# Antibody design against an Agaricomycetes DRBM domain-containing protein

A glutamate on a loop of the target stands out at this site, since the starting antibody places both a lysine and an aspartate beside it. The target is a DRBM domain-containing protein from Agaricomycetes, and the binder is an antibody Fv with a heavy and a light chain. Nothing here is measured in a lab: every structure and outcome is a computer prediction.

Target sequence: MDSNHYRMQLNNYLQSRRELELDWRMSHEGPNHAPIWTAKAYIGEREYGAGRGTSQGAAKEAAAKVVLDNLKKNP

Starting design: VH: QVQLQQPGAELVKPGASVKLSCKASGYTFTGYAMNWVKQRPGQGLEWIGNIKPRKGNTNYNERFKSKATLTVDTSSSTAYMQLSSLTSDDSAVYYCARDLGAYGKFAYWGQGTLVTVSA VL: EIVMTQAAPSVPVTPGESVSISCRSSKSLLSILGISELYWFLQRPGQSPQLLIYRASYRLSGVPDRFSGSGSGTAFTLRISRVEAEDVGVYYCLQGVSSPPTFGAGTKLELK

Modelled complex:
Amino acid sequence: MDSNHYRMQLNNYLQSRRELELDWRMSHEGPNHAPIWTAKAYIGEREYGAGRGTSQGAAKEAAAKVVLDNLKKNP
Amino acid sequence: QVQLQQPGAELVKPGASVKLSCKASGYTFTGYAMNWVKQRPGQGLEWIGNIKPRKGNTNYNERFKSKATLTVDTSSSTAYMQLSSLTSDDSAVYYCARDLGAYGKFAYWGQGTLVTVSA
Amino acid sequence: EIVMTQAAPSVPVTPGESVSISCRSSKSLLSILGISELYWFLQRPGQSPQLLIYRASYRLSGVPDRFSGSGSGTAFTLRISRVEAEDVGVYYCLQGVSSPPTFGAGTKLELK
Repeated sequence: MDSNHYRMQLNNYLQSRRELELDWRMSHEGPNHAPIWTAKAYIGEREYGAGRGTSQGAAKEAAAKVVLDNLKKNP
Repeated sequence: QVQLQQPGAELVKPGASVKLSCKASGYTFTGYAMNWVKQRPGQGLEWIGNIKPRKGNTNYNERFKSKATLTVDTSSSTAYMQLSSLTSDDSAVYYCARDLGAYGKFAYWGQGTLVTVSA
Repeated sequence: EIVMTQAAPSVPVTPGESVSISCRSSKSLLSILGISELYWFLQRPGQSPQLLIYRASYRLSGVPDRFSGSGSGTAFTLRISRVEAEDVGVYYCLQGVSSPPTFGAGTKLELK
């Protein structure tokens, strides 16, 4: 069903955990014509992953992969 | 330490409403959903619903949608459950419970409030 | 709605013995992450439920290591080695993979 879109996979998981609030905290740096975005994924008070990219979407995808990997491996 | 304080008992009349409280301490209240669970004597545990305190969004067990209303007061770190149109079937212990973050559910429980519906 | 079945309503045990408590679900509890969302709780007489095991096999911090969980999919077991008097109470399993989360009916652990 799901493709290799990590944000979609994370959202699908969170459908079973509706009590969890995913909060994206975005920042960027570098020249205006070529910014580098950082996305941090928080659930509650804890950061569960972070990612960087040349767009906000790319940064969120990278962060979502880290979140999914974290949730699969940490007890 | 995470603590969830609930009053021990409430005696109420049939047809009335009661508003149960759950005061949280030891963590950032708005960072975690609060769950409510019913336990009748001789019957098991039933999840009633939860509320996300930051925005007040709720999810209800369909069985309780017309019975329970969940609210929060973030300034006092208190969650509330109002039970309406009380009958003897509503006589039970009601617990509030908080999750274990993203890794699990129902890690921290209040001591429960015994609601007795009696004429 | 997923039905959780604990076939034994009670299990007698002698202190020092090991015991196993079973729980079955009507559907797989395997999440999209490949993790079984199965929880075990102990409710001692007059107390609120206490989480022991999450994700089928992980002990909550502070839970003695004589408690262990196993199983996957639809069949799960809580094992208690060297049972102590303080282990008396009702054990509930819960599924957290599908809303509403649902509990088993409980298995009462009693000392002989």

Numbering runs sequentially along each chain and follows no antibody scheme. Binder residues are marked heavy or light, and each mutant is compared with the parent, the best design up to that point.

At the start, that glutamate, target Glu19, forms a salt bridge with heavy Lys105 and lies close to heavy Asp99. The CDR-H3 backbone hydrogen-bonds to target Arg17 and Tyr48, while CDR-L1 rests on target Tyr13, Leu71 and Lys72, all in helices.

## 1. Heavy G101T

The predicted grip of the heavy G101T mutant neither tightens nor loosens. Heavy Gly101, in CDR-H3, makes a backbone hydrogen bond to target Arg17. Threonine gives up that bond and only grazes target Arg46 and Tyr48, which suggests the bond is dispensable in this parent. The swap is not kept.

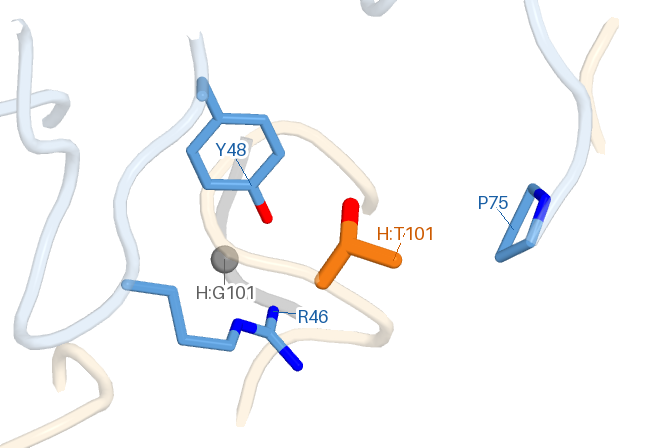
Heavy G101T, with the old residue in gray, the new in orange, and target Arg46, Tyr48 and Pro75 in blue. Only one of the repeated predictions is pictured each time, with dashes for its possible hydrogen bonds; the text counts only contacts that most of the models share.

## 2. Light I32W

In silico, the light I32W mutant's affinity is on par with the parent's. In CDR-L1, isoleucine lies against target Tyr13, and tryptophan reaches target Asn12 as well. Covering more of this helix with a large ring seems to add little, and isoleucine stays.

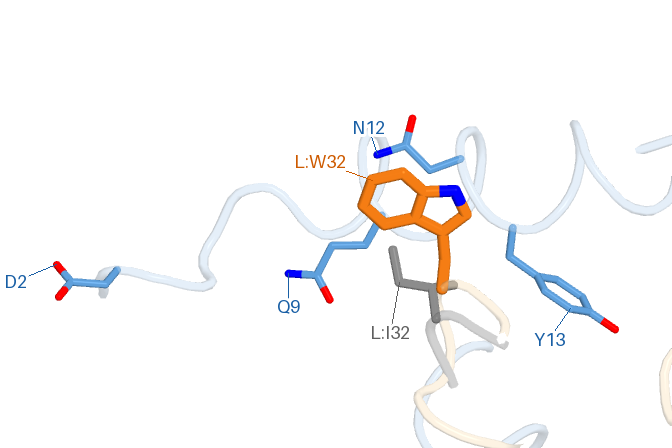
Light I32W beside target Asp2, Gln9, Asn12 and Tyr13.

## 3. Heavy G31Q

With heavy G31Q, predicted binding stays put. This CDR-H1 glycine only brushes target Gly44, whereas glutamine rests against the next loop residue, target Glu45. The added contact from a neutral side chain brings no clear benefit, so the parent is unchanged.

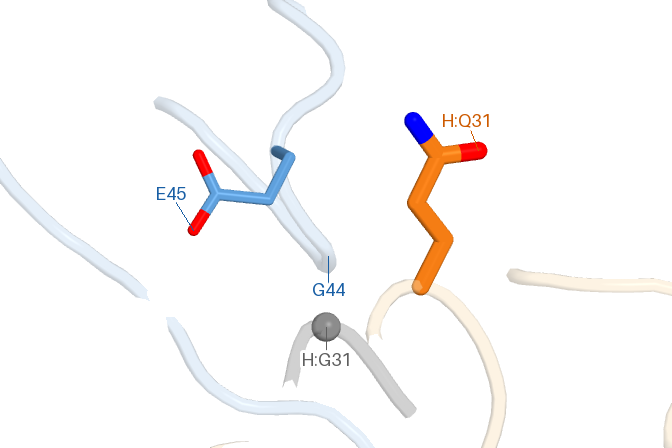
Heavy G31Q next to target Gly44 and Glu45.

## 4. Heavy G101I

The swap is heavy G101I, and the mutant is predicted to bind about as tightly as the parent. Isoleucine trades the backbone bond to target Arg17 for nonpolar contact with target Pro75. Nearby, heavy Tyr103 leaves target Tyr48 and hydrogen-bonds to the backbone of target Lys73. Gains and losses may cancel, and glycine is retained.

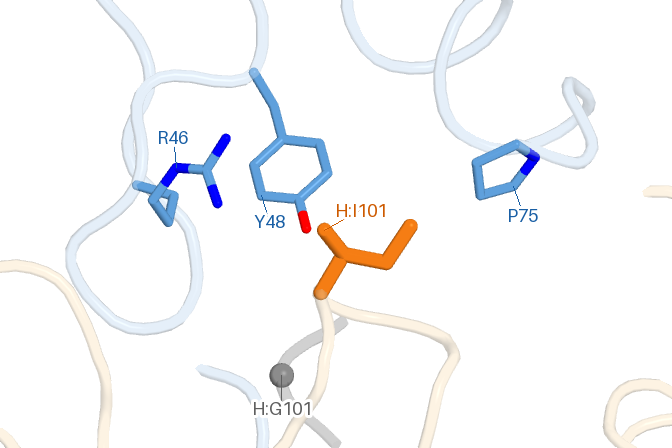
Heavy G101I with target Arg46, Tyr48 and Pro75.

## 5. Heavy D99S

The computed change in binding for heavy D99S is a large decrease. Heavy Asp99, in CDR-H3, sits near the like charge of target Glu19, so removing it might seem helpful. Yet the serine mutant cannot be placed reliably on the target, leaving no new contacts to interpret. The aspartate, which may help organize its loop, stays.

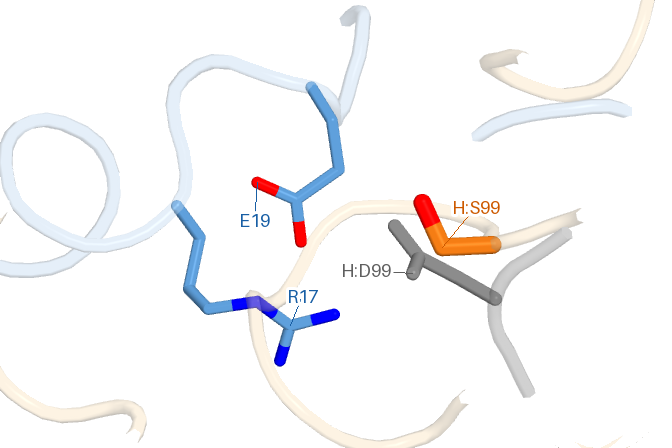
Heavy D99S laid onto the parent's pose, with target Arg17 and Glu19.

## 6. Heavy G31K

The modelled grip of the heavy G31K mutant tightens greatly. Where glycine hardly reaches target Gly44, lysine lies against both Gly44 and Glu45. Its neighbor, heavy Tyr32, now settles on the same two target residues and hydrogen-bonds to the Glu45 backbone.

A long, positive side chain plausibly suits this acidic spot and helps seat CDR-H1, despite the like charge of target Arg25 nearby. Glutamine also reaches Glu45 without benefit, so that contact alone seems insufficient. This mutant becomes the parent.

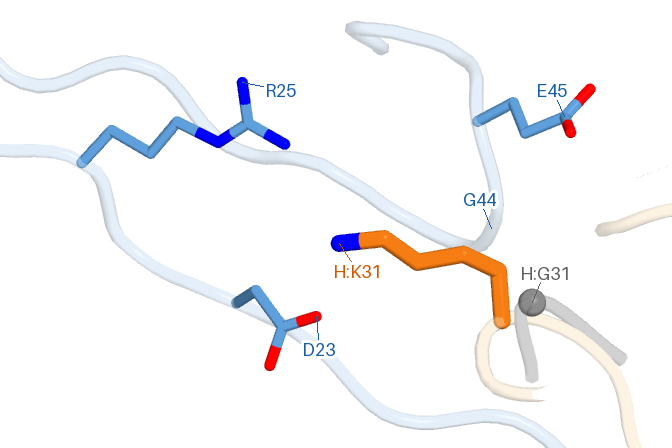
Heavy G31K among target Asp23, Arg25, Gly44 and Glu45.

## 7. Light S31D

In silico, affinity improves over the parent with light S31D. Serine and aspartate alike only skim target Tyr13 from CDR-L1, and heavy Gly101 loses its backbone bond to target Arg17, so the contacts do not explain the gain. Longer-range attraction to the target's basic residues is one possibility. The swap is carried forward alongside heavy G31K.

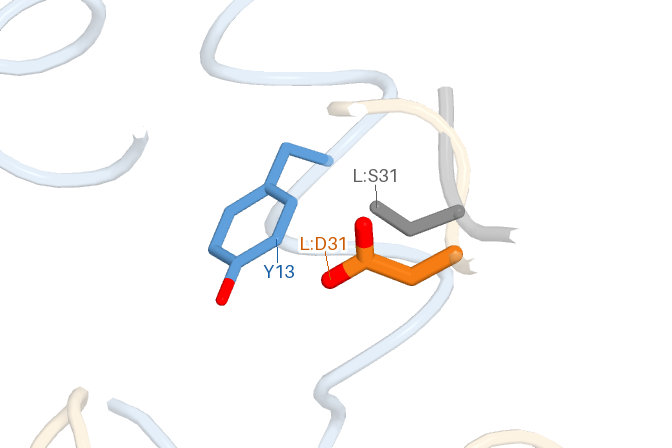
Light S31D near target Tyr13.

## 8. Heavy G101T

On the current parent, predicted binding goes down with heavy G101T. Glycine now lightly touches target Arg17, Leu20 and Tyr48, while threonine grazes target Arg46 and Tyr48. Heavy Tyr103 gains contact with target Asn74, and light Arg55 hydrogen-bonds to target Tyr13 but also approaches target Arg17.

Repulsion between those arginines may contribute. The swap is dropped, and its earlier neutral result shows that an effect can depend on the rest of the design.

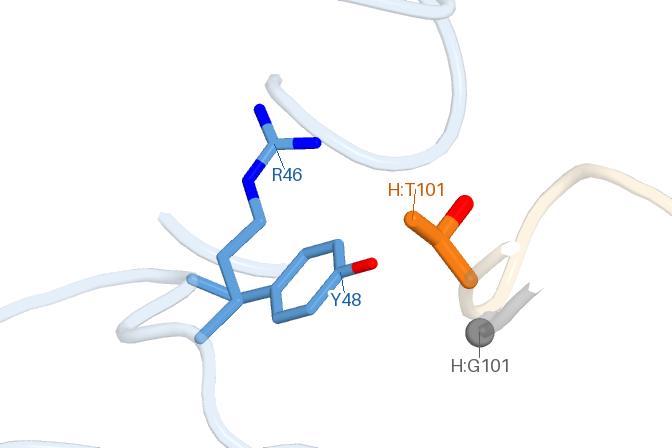
Heavy G101T beside target Arg46 and Tyr48.

## 9. Heavy A102F

Next comes heavy A102F, and the mutant is predicted to be a far looser binder than the parent. This CDR-H3 alanine fits against target Ile43 and Tyr48, with backbone hydrogen bonds to target Arg17 and Tyr48. Phenylalanine also reaches target Tyr13, Val67 and Leu71, but loses the bond to Tyr48.

Among the surrounding changes, heavy Tyr103 leaves target Arg46, and light Leu33 and Ile35 leave target Lys72. The ring finds hydrophobic partners, yet its bulk probably displaces neighboring loops. Alanine stays.

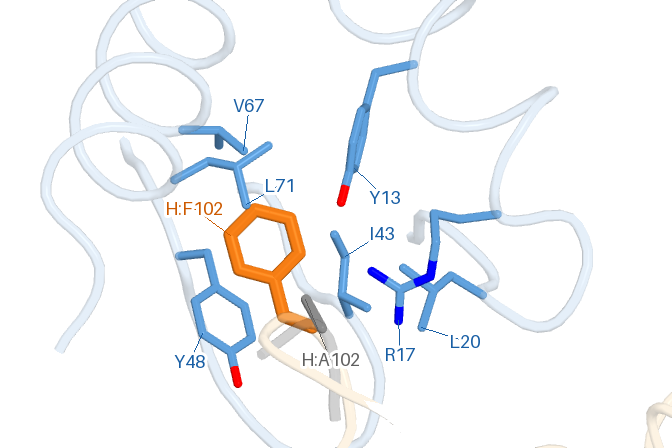
Heavy A102F among target Tyr13, Arg17, Leu20, Ile43, Tyr48, Val67 and Leu71.

## 10. Heavy D99T

For heavy D99T, the computed effect on binding is a decrease. Threonine replaces the like-charge pairing with direct contact on target Glu19, which also gains a hydrogen bond from heavy Asn35. Farther away, target Asp23 switches its salt bridge from heavy Arg54 to heavy Lys31, and light Ile35 loses target Lys72. As with serine, losing a structural role of the aspartate may outweigh any local relief. The parent stands.

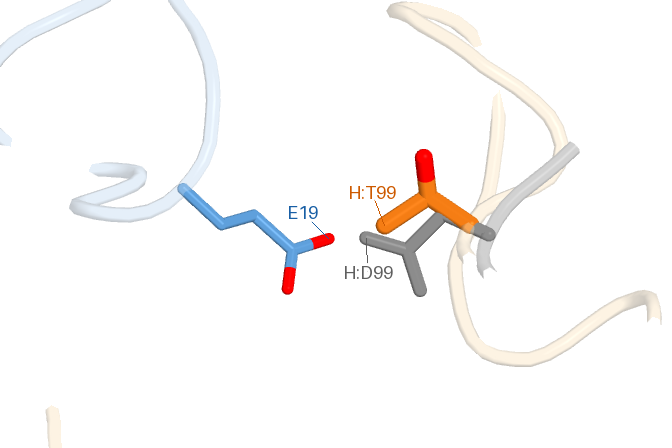
Heavy D99T next to target Glu19.

## 11. Heavy K105P

The predicted grip of the heavy K105P mutant loosens. This CDR-H3 lysine forms a salt bridge with target Glu19 while lying near target Arg17. Proline makes no consistent contact with the target, and heavy Ala102 slips off target Ile43. The lost charge pair is a likely cause, though proline may also distort the backbone. Lysine is retained.

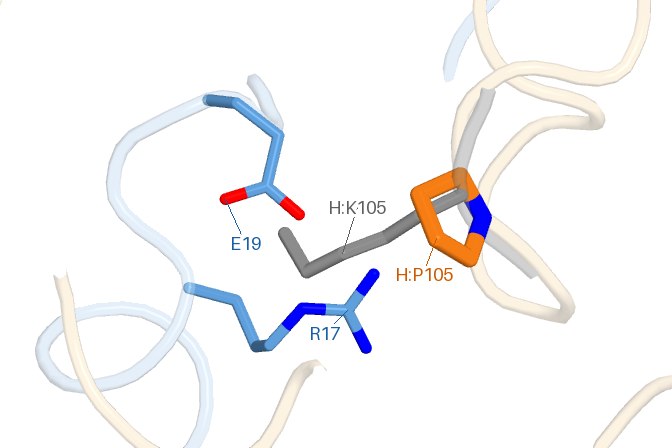
Heavy K105P with target Arg17 and Glu19.

## 12. Heavy D99N

In silico, the heavy D99N mutant's affinity declines relative to the parent. Asparagine keeps roughly the shape of aspartate without the charge, and only brushes target Glu19. Light Glu37 gains a salt bridge with target Arg17, while heavy Tyr103 loses target Arg46.

Serine, threonine and asparagine all fall short, which suggests that the negative charge itself matters, perhaps by balancing heavy Lys105 and target Arg17. Aspartate stays.

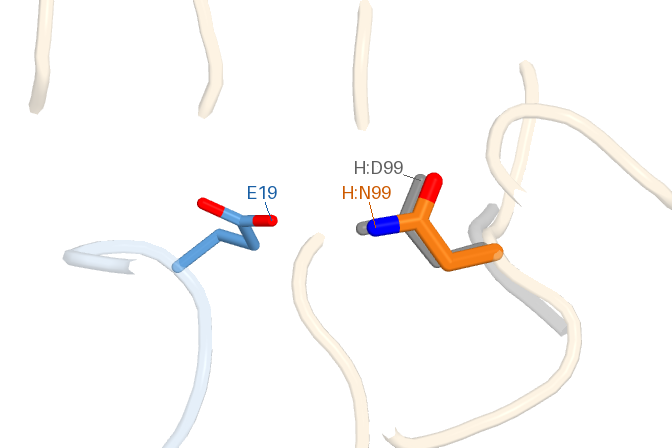
Heavy D99N beside target Glu19.

## 13. Heavy N50L

Predicted binding holds steady with heavy N50L. In CDR-H2, asparagine scarcely meets target Glu19, whereas leucine presses against it. However, heavy Asn59 loses its hydrogen bond to target Arg18, heavy Ala102 leaves target Ile43, and heavy Tyr103 exchanges target Arg46 for Asn74. The trade appears roughly even and is not adopted.

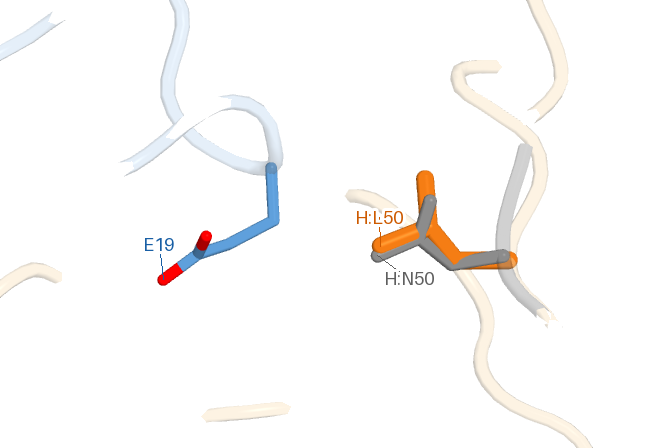
Heavy N50L near target Glu19.

## 14. Heavy Y27H

Here the swap is heavy Y27H, and the mutant is expected to bind more loosely than the parent. Both residues sit at the fringe of target Glu45, and heavy Tyr103 gains contact with target Asn74, so the contacts offer no clear reason. The tyrosine ring may support CDR-H1 better than the smaller, more polar histidine. Tyrosine is kept.

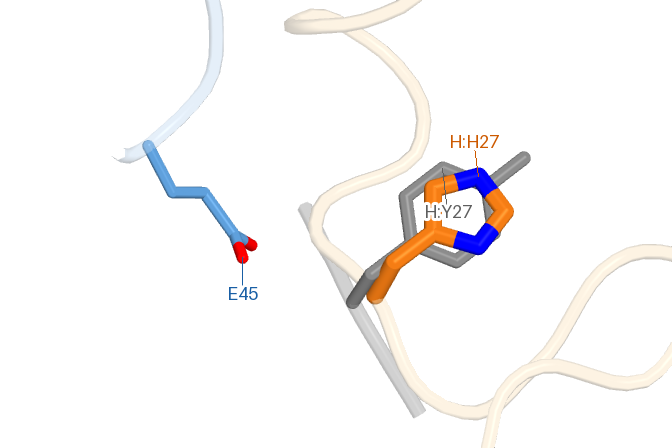
Heavy Y27H with target Glu45.

## 15. Heavy Y27F

Heavy Y27F shows essentially no change in computed binding. Phenylalanine, like tyrosine, only grazes target Glu45, and light Arg55 adds a hydrogen bond to the backbone of target Lys73. Together with the histidine result, this suggests that the six-membered ring matters more than the hydroxyl. The parent is unchanged.

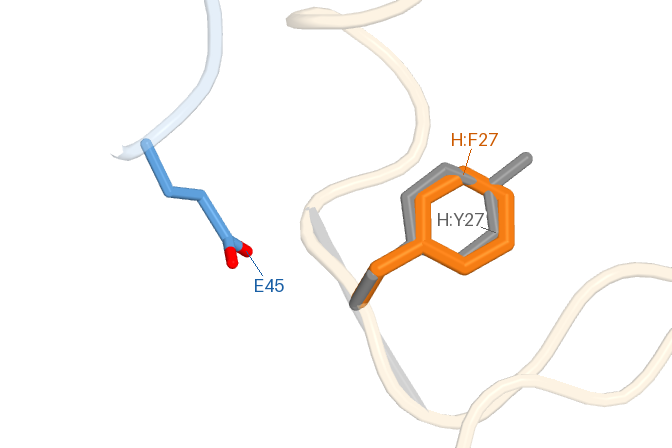
Heavy Y27F with target Glu45.

## 16. Heavy Y103A

The modelled grip of the heavy Y103A mutant loosens. This CDR-H3 tyrosine spans target Arg46, Tyr48, Asn70 and Pro75 and hydrogen-bonds to the Asn70 backbone. Alanine manages only a faint contact with target Asn74. A methyl group is probably too small to bridge the target's strand, helix and tail, so tyrosine stays.

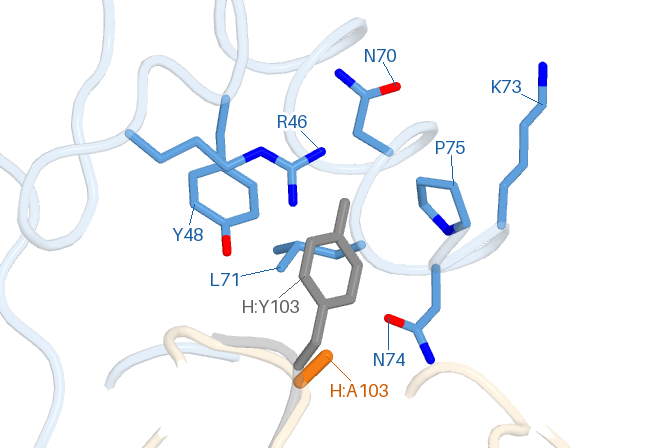
Heavy Y103A among target Arg46, Tyr48, Asn70, Leu71, Lys73, Asn74 and Pro75.

## 17. Light Y58F

In silico, the light Y58F mutant's affinity is level with the parent's. Either ring at this CDR-L2 position rests on target Asn74, so the hydroxyl appears to contribute little. The swap is not carried forward.

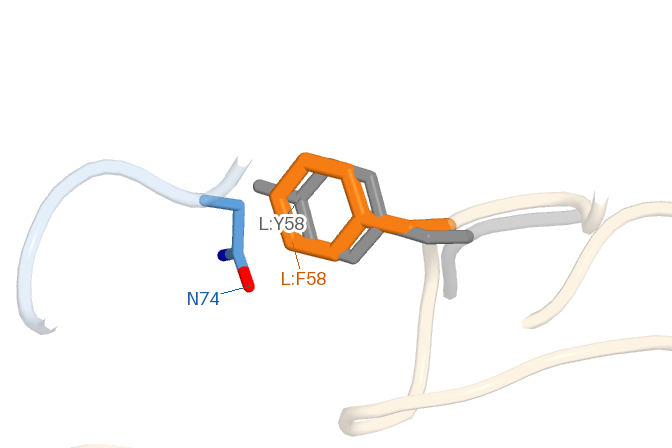
Light Y58F beside target Asn74.

## The resulting design

The best design carries heavy G31K and light S31D. It is predicted to bind far better than the start, and its interface is modelled with confidence.

Final sequence: VH: QVQLQQPGAELVKPGASVKLSCKASGYTFTKYAMNWVKQRPGQGLEWIGNIKPRKGNTNYNERFKSKATLTVDTSSSTAYMQLSSLTSDDSAVYYCARDLGAYGKFAYWGQGTLVTVSA VL: EIVMTQAAPSVPVTPGESVSISCRSSKSLLDILGISELYWFLQRPGQSPQLLIYRASYRLSGVPDRFSGSGSGTAFTLRISRVEAEDVGVYYCLQGVSSPPTFGAGTKLELK

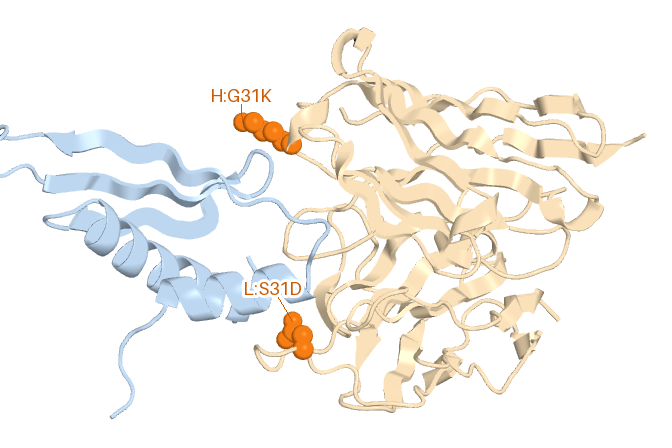
The whole final complex, with the target pale blue, the binder pale orange, and the side chains from heavy G31K and light S31D as orange spheres.

## What this target wants from a binder

The predictions favor a CDR-H1 seated on target Gly44 and Glu45, with lysine at heavy 31 and hydrogen bonds from heavy Thr28 and Tyr32. Heavy 27 accepts tyrosine or phenylalanine. In CDR-L1, they favor aspartate at light 31, for reasons the contacts leave open, beside the hydrophobic light Ile32, Leu33 and Ile35 that cover the target's helices.

In CDR-H3, they favor aspartate at heavy 99, a small residue at heavy 102 with its backbone bonded to target Arg17 and Tyr48, a broad tyrosine ring at heavy 103, and lysine at heavy 105 to pair with target Glu19. Nothing tried improves on glycine at heavy 101. CDR-H2 adds polar contacts, including salt bridges from heavy Arg54 to target Glu21 and Asp23, although no swap tests these directly.

The predictions argue against neutralizing heavy Asp99 merely because it sits near another acid. They also disfavor a bulky ring at heavy 102, alanine at heavy 103, proline at heavy 105 and histidine at heavy 27. Extra hydrophobic contact alone, as at light 32 or heavy 50, brings no predicted gain.